Designing a minibinder against RidA

A histidine on a β-strand, with a patch of methionine, phenylalanine and branched hydrophobic side chains nearby, marks this site on the bacterial enamine deaminase RidA. The starting design is a helical minibinder of 64 residues. All structures here are models, and every effect on binding is predicted from them, not measured.

Target: MASKRQVVNIPGLAHRAPIPNGAKIGNMVFSSAISGRDTETDKLPEEPDRQAEALFRNIRTFMKNAGATPDNIAHMTVFLKEEKLRDSINKEWVKMFPDEKDRPARHAVTGELRGGMLFQIELIAVL

Starting binder: GISDSDFSPADHERMRAVFRAIRKSGKPSPEDLEEAKEALRAYLKREKGYSDEQADALIDRYRR

Predicted structure:
Amino acid sequence: MASKRQVVNIPGLAHRAPIPNGAKIGNMVFSSAISGRDTETDKLPEEPDRQAEALFRNIRTFMKNAGATPDNIAHMTVFLKEEKLRDSINKEWVKMFPDEKDRPARHAVTGELRGGMLFQIELIAVL
Amino acid sequence: GISDSDFSPADHERMRAVFRAIRKSGKPSPEDLEEAKEALRAYLKREKGYSDEQADALIDRYRR
Repeated sequence: MASKRQVVNIPGLAHRAPIPNGAKIGNMVFSSAISGRDTETDKLPEEPDRQAEALFRNIRTFMKNAGATPDNIAHMTVFLKEEKLRDSINKEWVKMFPDEKDRPARHAVTGELRGGMLFQIELIAVL
Repeated sequence: GISDSDFSPADHERMRAVFRAIRKSGKPSPEDLEEAKEALRAYLKREKGYSDEQADALIDRYRR
């Protein structure tokens, strides 16, 4: 897909691995795992609600840099360190997608996350 | 042959959501549709580990 792939990045949220935050190919957008690191303070908030807030702010920036909006998101995979952290994601989820009849599909997986990360999200969007 | 059980429920959900979104976004050109198919094929192979045949089968299932 080399001829039409465009890198999409979030300034200040570079991976340590040699991967972008995501890629746009035609009208399709795929992210790598996006974290809740606050790009203004360069810190990972310890409190779950603040980390989720930063995560969703990073998602908005990612979508903007892909030339789109959150309304273009078709699916999110949410990685949770623990099941009870889902409440923090749900608070941000309903703020980003307030119309219950117009929300992306969502799948959540619990598991070990690196460092102090409580969440990561991967998404697929269609422009 | 390739059946529904060869794919994770989450990947079925992802493809269903993606193709629903494609249908809602309007009518992309045939060239845009082929580019989307190629992008999805690469995603399914690289990120999900499916074979060429499996990726094609999953895409064909949901693109209608």

The binder's first helix lies across the target's His75, Ile124 and Val126, and its second covers Ile25, Met28 and Phe30. Each step modifies the best design so far and is compared with it. Substitutions always refer to the binder.

Step 1. With p.Ala10Leu, p.Ala17Thr, p.Ala21Ser and p.Ala36Asp, predicted binding is weaker. These alanines rest on the target's His107, His75, Val126 and Met28, respectively, and the variant has no reliable docked arrangement. Added bulk or polarity at such close contacts could be responsible, but no one substitution can be blamed.

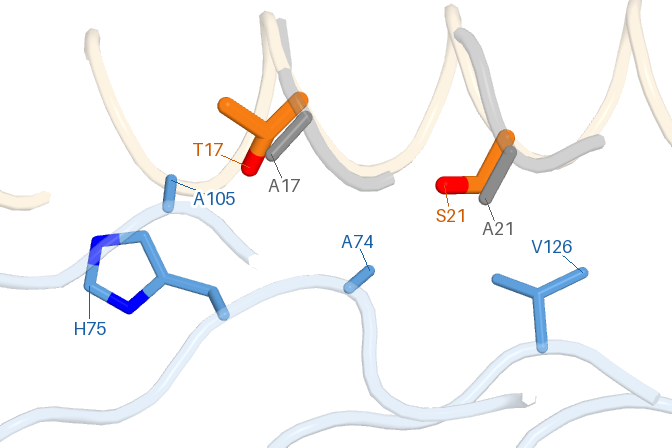
The p.Ala17Thr and p.Ala21Ser substitutions beside target Ala74, His75, Ala105 and Val126, with old side chains gray, new ones orange and target residues blue. Here and below, any dashes link polar atoms that lie close in one sampled model; the text goes by what most predictions agree on, which may be fewer bonds.

Step 2. The p.Pro28Gln variant outperforms the starting design in silico and is carried forward. Neither side chain makes a lasting contact from this loop position. However, the neighboring binder Lys27 gains a hydrogen bond to the backbone of target Leu127, while binder Ala36 eases off target Met28. Removing the proline's constraint may let the loop settle differently.

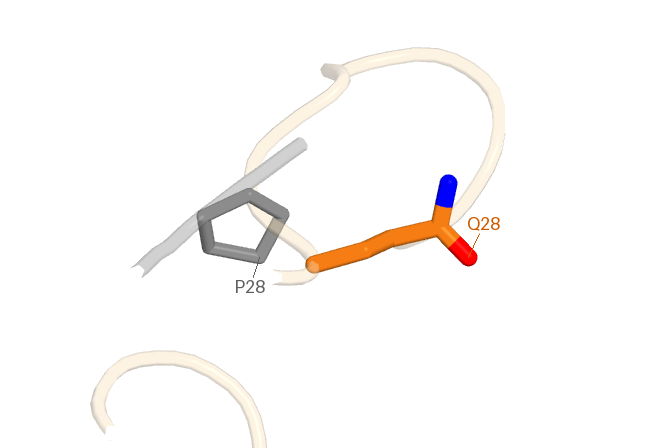
The p.Pro28Gln substitution, with the old binder laid onto the new pose and no target residue close enough to draw.

Step 3. Combining p.Glu13Tyr and p.Lys24Asn greatly reduces predicted binding. Both sit in the first helix, where Glu13 hydrogen bonds to target His75 and Lys24 now forms a salt bridge with target Asp102. The variant cannot be placed with confidence. Tyrosine may crowd the histidine, and asparagine lacks lysine's charge and reach, but their effects cannot be separated.

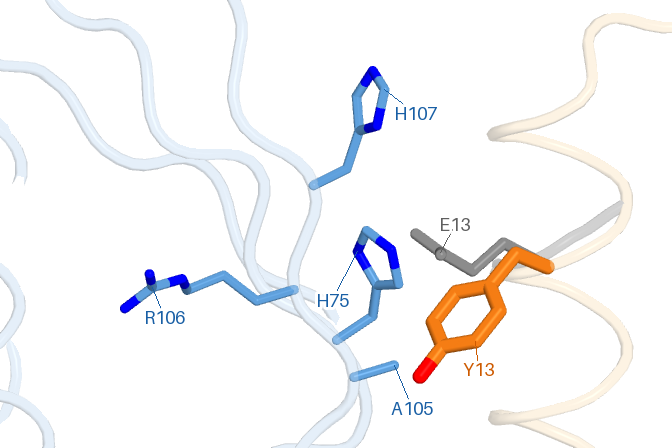
The p.Glu13Tyr substitution near target His75, Ala105 and His107, with the variant laid onto the earlier pose.

Step 4. A binder carrying p.Arg14Glu, p.Lys24Pro, p.Ser25Asp and p.Ala36Val is predicted to bind far more weakly. Arg14 lies against target His75 and Ile124 and donates a hydrogen bond to Thr77, which a shorter, acidic glutamate is ill suited to do. Proline removes the partner of target Asp102 and may distort the helix. Ser25 only grazes target Leu127, as Ala36 does Asn27 and Met28. No dependable pose emerges to distinguish these effects.

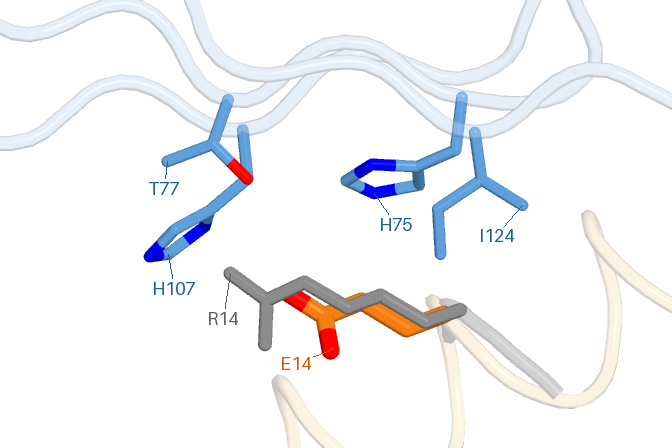
The p.Arg14Glu substitution near target His75, Thr77 and Ile124, with the variant laid onto the earlier pose.

Step 5. After p.Ser51Thr, predicted binding is essentially unchanged. Neither small hydroxyl side chain engages the target from this loop, and the design keeps its serine.

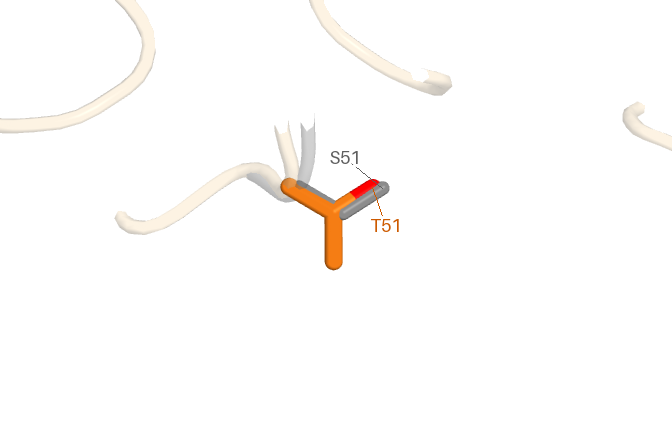
The p.Ser51Thr substitution, with no target residue close enough to draw.

Step 6. The pair p.Ala17Ile and p.Ala39Arg underperforms badly in silico. Ala17 meets target His75, and Ala39 nestles among target Ile25, Met28 and Phe30. Both replacements demand more room, and arginine also brings a charge to a hydrophobic patch. Either might explain why the modelled docking becomes uncertain.

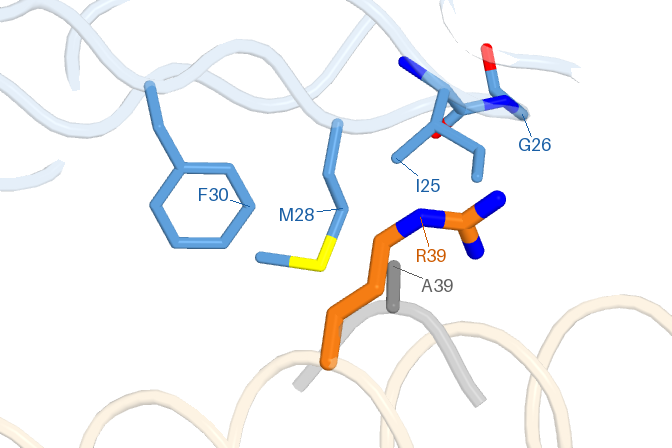
The p.Ala39Arg substitution beside target Ile25, Met28 and Phe30.

Step 7. On its own, p.Glu13Trp weakens predicted binding. Glutamate's hydrogen bond and packing with target His75 disappear, and the indole finds no stable contact in exchange. Binder Ala36 returns to target Met28 as binder Val18 leaves it. This suggests that the large ring fits poorly here and shifts how the helices sit.

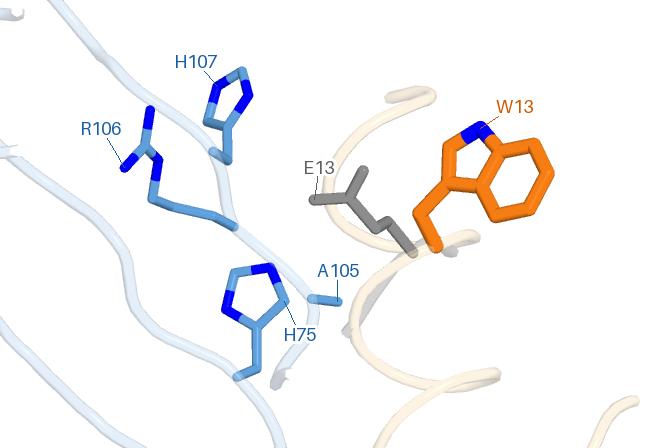
The p.Glu13Trp substitution near target His75, Ala105 and His107.

Step 8. With p.Glu13Leu and p.Lys24Val, predicted binding is much weaker. Hydrophobic side chains replace the polar partners of target His75 and Asp102, and no convincing pose remains. As in step 3, the two positions change together, so the loss could come from either.

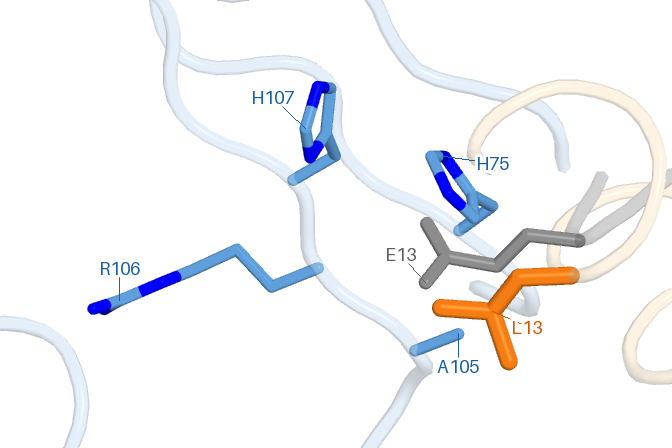
The p.Glu13Leu substitution near target His75, Ala105 and His107.

Step 9. Together, p.Val18Ile and p.Ile22Val sharply reduce predicted binding. In the first helix, residue 18 still touches target Met28 and Ile124, and residue 22 still touches Val126, but binder Ala39 loses contact with target Phe30. That hardly explains so large a drop. Possibly the helices are fitted closely enough that even moving a methyl group matters.

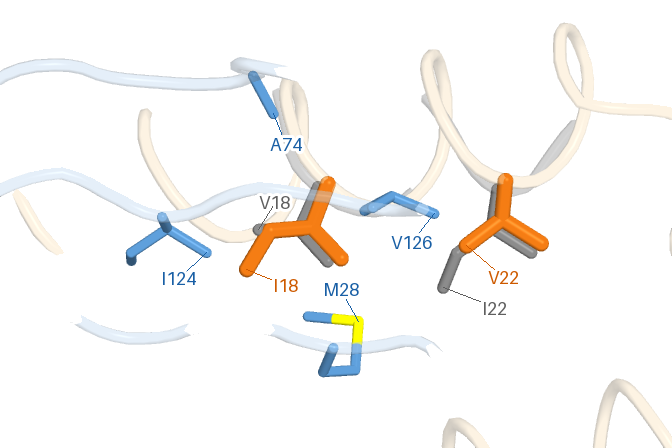
The p.Val18Ile and p.Ile22Val substitutions beside target Met28, Ile124 and Val126.

Step 10. Introducing p.Arg14His, p.Ala17Tyr, p.Ile22Leu and p.Arg46Trp gives far weaker predicted binding. Histidine may not reach target Thr77 as Arg14 does, tyrosine puts a ring where a methyl meets target His75, and leucine alters the shape presented to target Val126. Replacing Arg46 in the second helix removes a like charge near target Arg5, but any benefit is hidden in a variant that docks unreliably.

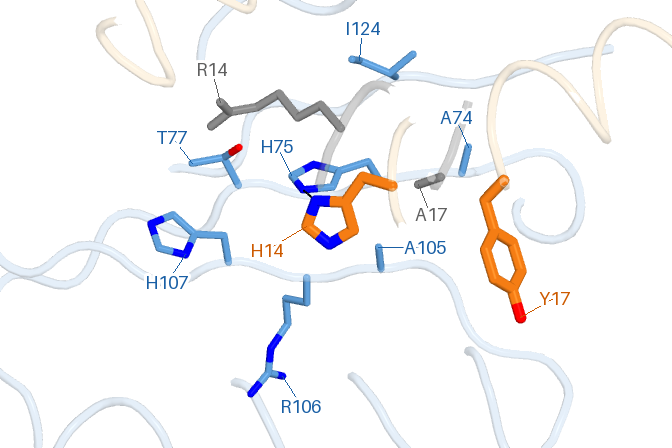
The p.Arg14His and p.Ala17Tyr substitutions near target Ala74, His75, Thr77 and Ile124.

Step 11. Taken alone, p.Ala17Ile underperforms by a wide margin in silico. Alanine's snug contact with target His75 gives way to an uncertain pose, so this substitution could by itself account for step 6. The likely problem is space, which also fits the losses in variants containing threonine or tyrosine here.

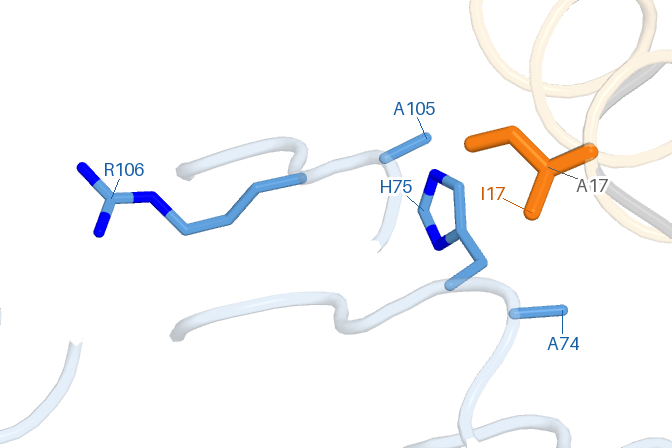
The p.Ala17Ile substitution near target Ala74, His75 and Ala105, with the variant laid onto the earlier pose.

Step 12. The p.Lys27Gly variant is predicted to bind more weakly. The loop loses its hydrogen bond to the backbone of target Leu127, and glycine offers no replacement, although binder Ala36 regains target Met28. Glycine also makes a loop more flexible, so the cost need not come from the missing bond itself.

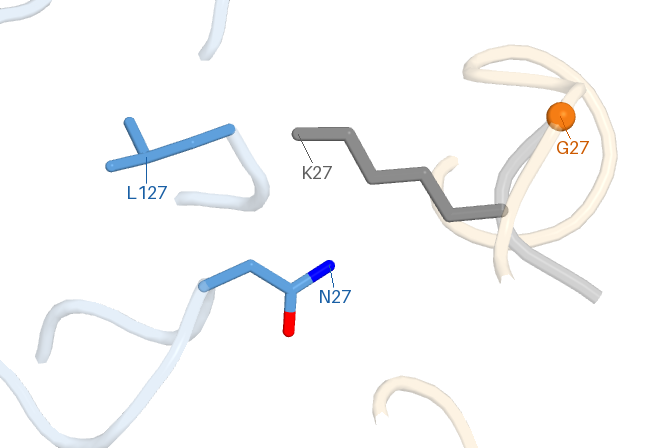
The p.Lys27Gly substitution near target Asn27 and Leu127.

Step 13. With p.Glu34Arg and p.Arg63Ala, predicted binding is improved, and both are kept. Neither original residue holds on to the target, nor does the new alanine in the third helix. Arg34, in the second helix, actually brings a like charge near target Lys4. Elsewhere, binder Lys27 settles against target Leu127 and binder Ala36 against Met28, while binder Glu35 leaves target Gly26. The gain may be indirect and cannot be assigned to either substitution.

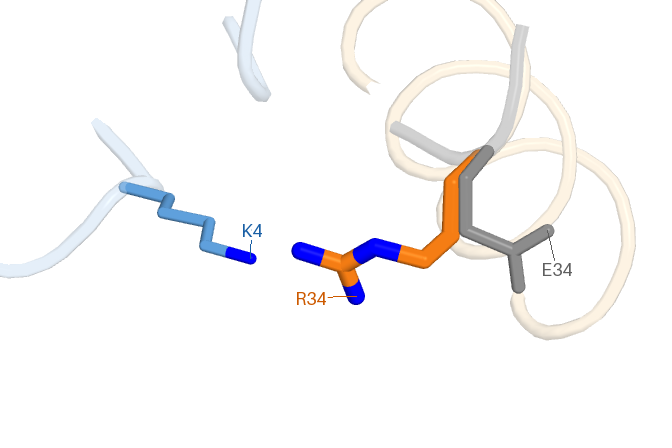
The p.Glu34Arg substitution near target Lys4.

Step 14. Making p.Gly1Ser has no appreciable effect on predicted binding. The binder's N-terminal residue forms no persistent target contact in either form, and glycine stays.

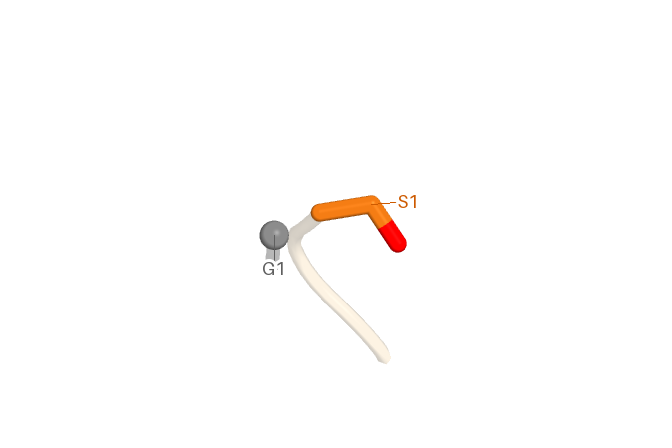
The p.Gly1Ser substitution, with no target residue close enough to draw.

Step 15. The set p.Glu13Lys, p.Ala21Tyr, p.Leu40Arg and p.Tyr43Phe makes predicted binding much weaker. It reverses the charge beside target His75, adds bulk against Val126, places a charge on Met28 and Phe30, and removes the hydroxyl from the ring lying on Phe30 and Ile124. The model cannot dock this variant confidently, and several of these changes are plausible causes.

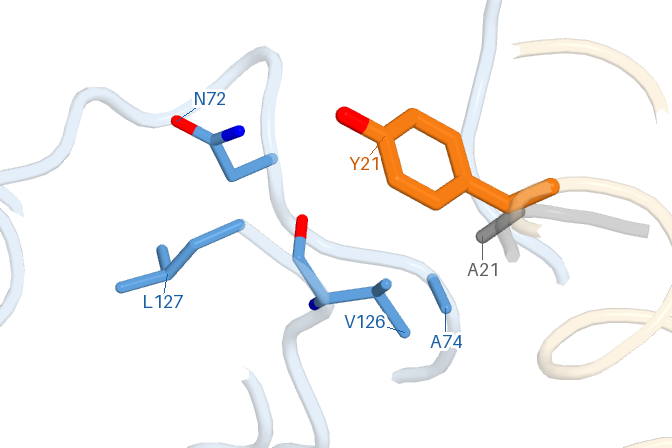
The p.Ala21Tyr substitution near target Ala74, Val126 and Leu127, with the variant laid onto the earlier pose.

Step 16. A design with p.Phe7Tyr, p.Pro9Glu, p.Arg20Ala and p.Lys48Arg is predicted to bind more tightly and becomes the best design so far. Residue 7 is in a loop, 9 and 20 are in the first helix, and 48 is in the second. None makes a sustained target contact before or after, so contacts do not explain the gain. The group may help by stabilizing the binder's fold or shifting its surface charge.

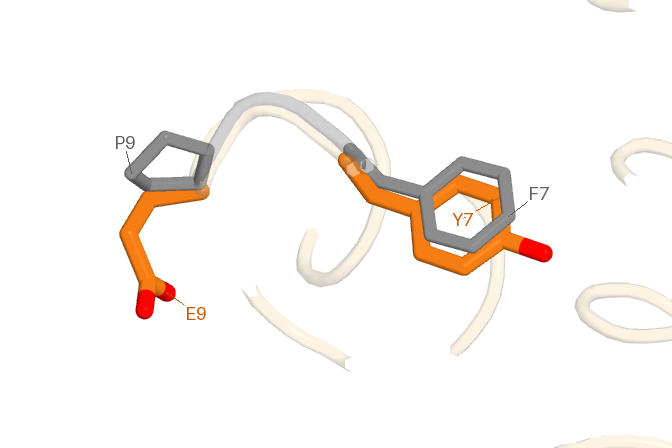
The p.Phe7Tyr and p.Pro9Glu substitutions, with no target residue close enough to draw.

Step 17. With p.Glu13Val and p.Lys27Asn, predicted binding is about the same, and the pair is not adopted. Valine only brushes target His75 and Ala105, and asparagine lets go of target Leu127. Binder Ile22 takes over from Val18 on target Met28, and binder Arg14 slips off target Ile124. The hydrogen bonds from Glu13 and Lys27 thus appear dispensable in this setting. The losses in steps 7 and 12 may owe more to tryptophan's bulk and glycine's flexibility.

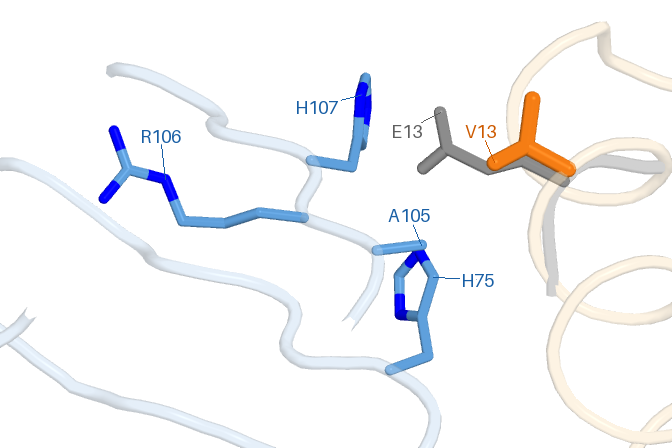
The p.Glu13Val substitution near target His75, Ala105 and His107.

Step 18. By itself, p.Leu40Arg greatly reduces predicted binding. Leucine covers target Met28 and Phe30 from the second helix, whereas the arginine variant has no trustworthy pose. Burying a charge against these nonpolar groups is probably costly, and could suffice to explain step 15.

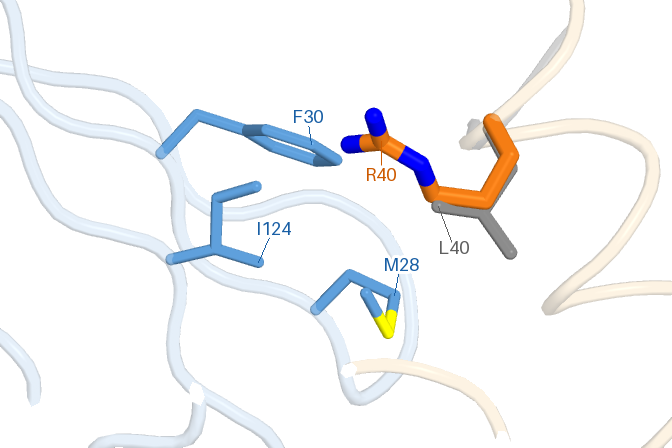
The p.Leu40Arg substitution beside target Met28, Phe30 and Ile124.

Step 19. The p.Ala39Trp variant underperforms heavily in silico. Tryptophan keeps alanine's contacts with target Ile25 and Phe30 but loses Met28. Binder Glu13 comes away from target His75, and binder Val18 from Met28. New contacts, from binder Ile22 to target Met28 and from binder Gln28 to target Asn27, including a hydrogen bond, do not compensate. The ring seems to lever the binder out of position, so being hydrophobic is not enough here.

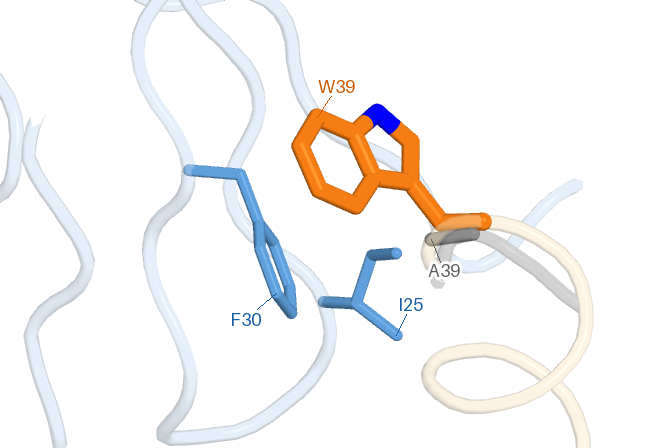
The p.Ala39Trp substitution beside target Ile25 and Phe30, with the old binder laid onto the new pose.

The best design overall is the one from step 16, which also carries the substitutions of steps 2 and 13. Its modelled interface is confident, and its predicted binding is much stronger than at the start, although every original interface side chain is retained.

Final binder: GISDSDYSEADHERMRAVFAAIRKSGKQSPEDLREAKEALRAYLKRERGYSDEQADALIDRYAR

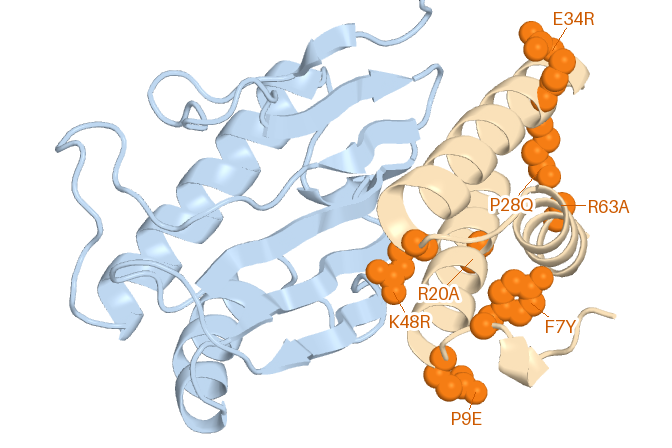
The final complex, with the target pale blue, the binder pale orange and side chains that differ from the start as orange spheres.

For this target, the predictions favor a close, largely hydrophobic fit by two helices. The clearest preferences are for a small residue at binder position 17, against target Ala74 and His75, another small one at 39, against Ile25, Met28 and Phe30, and a nonpolar leucine at 40, over Met28 and Phe30. The binder's Val18, Ile22 and Tyr43 complete the cover of target Met28, Phe30, Ile124 and Val126, with alanines at 10, 21 and 36 making further close contacts. These were changed only in combination, so their individual needs are less certain.

The same caution applies to the long, basic side chains of binder Arg14 and Lys24, which reach target Thr77 and Asp102 and are best retained. Binder Glu13 and Lys27 add hydrogen bonds but seem to allow some replacements. The models argue against extra bulk at 17 or 39, charge at 40, tryptophan at 13 and glycine at 27, and they favor seeking gains in the loops and helix surfaces outside the packed interface.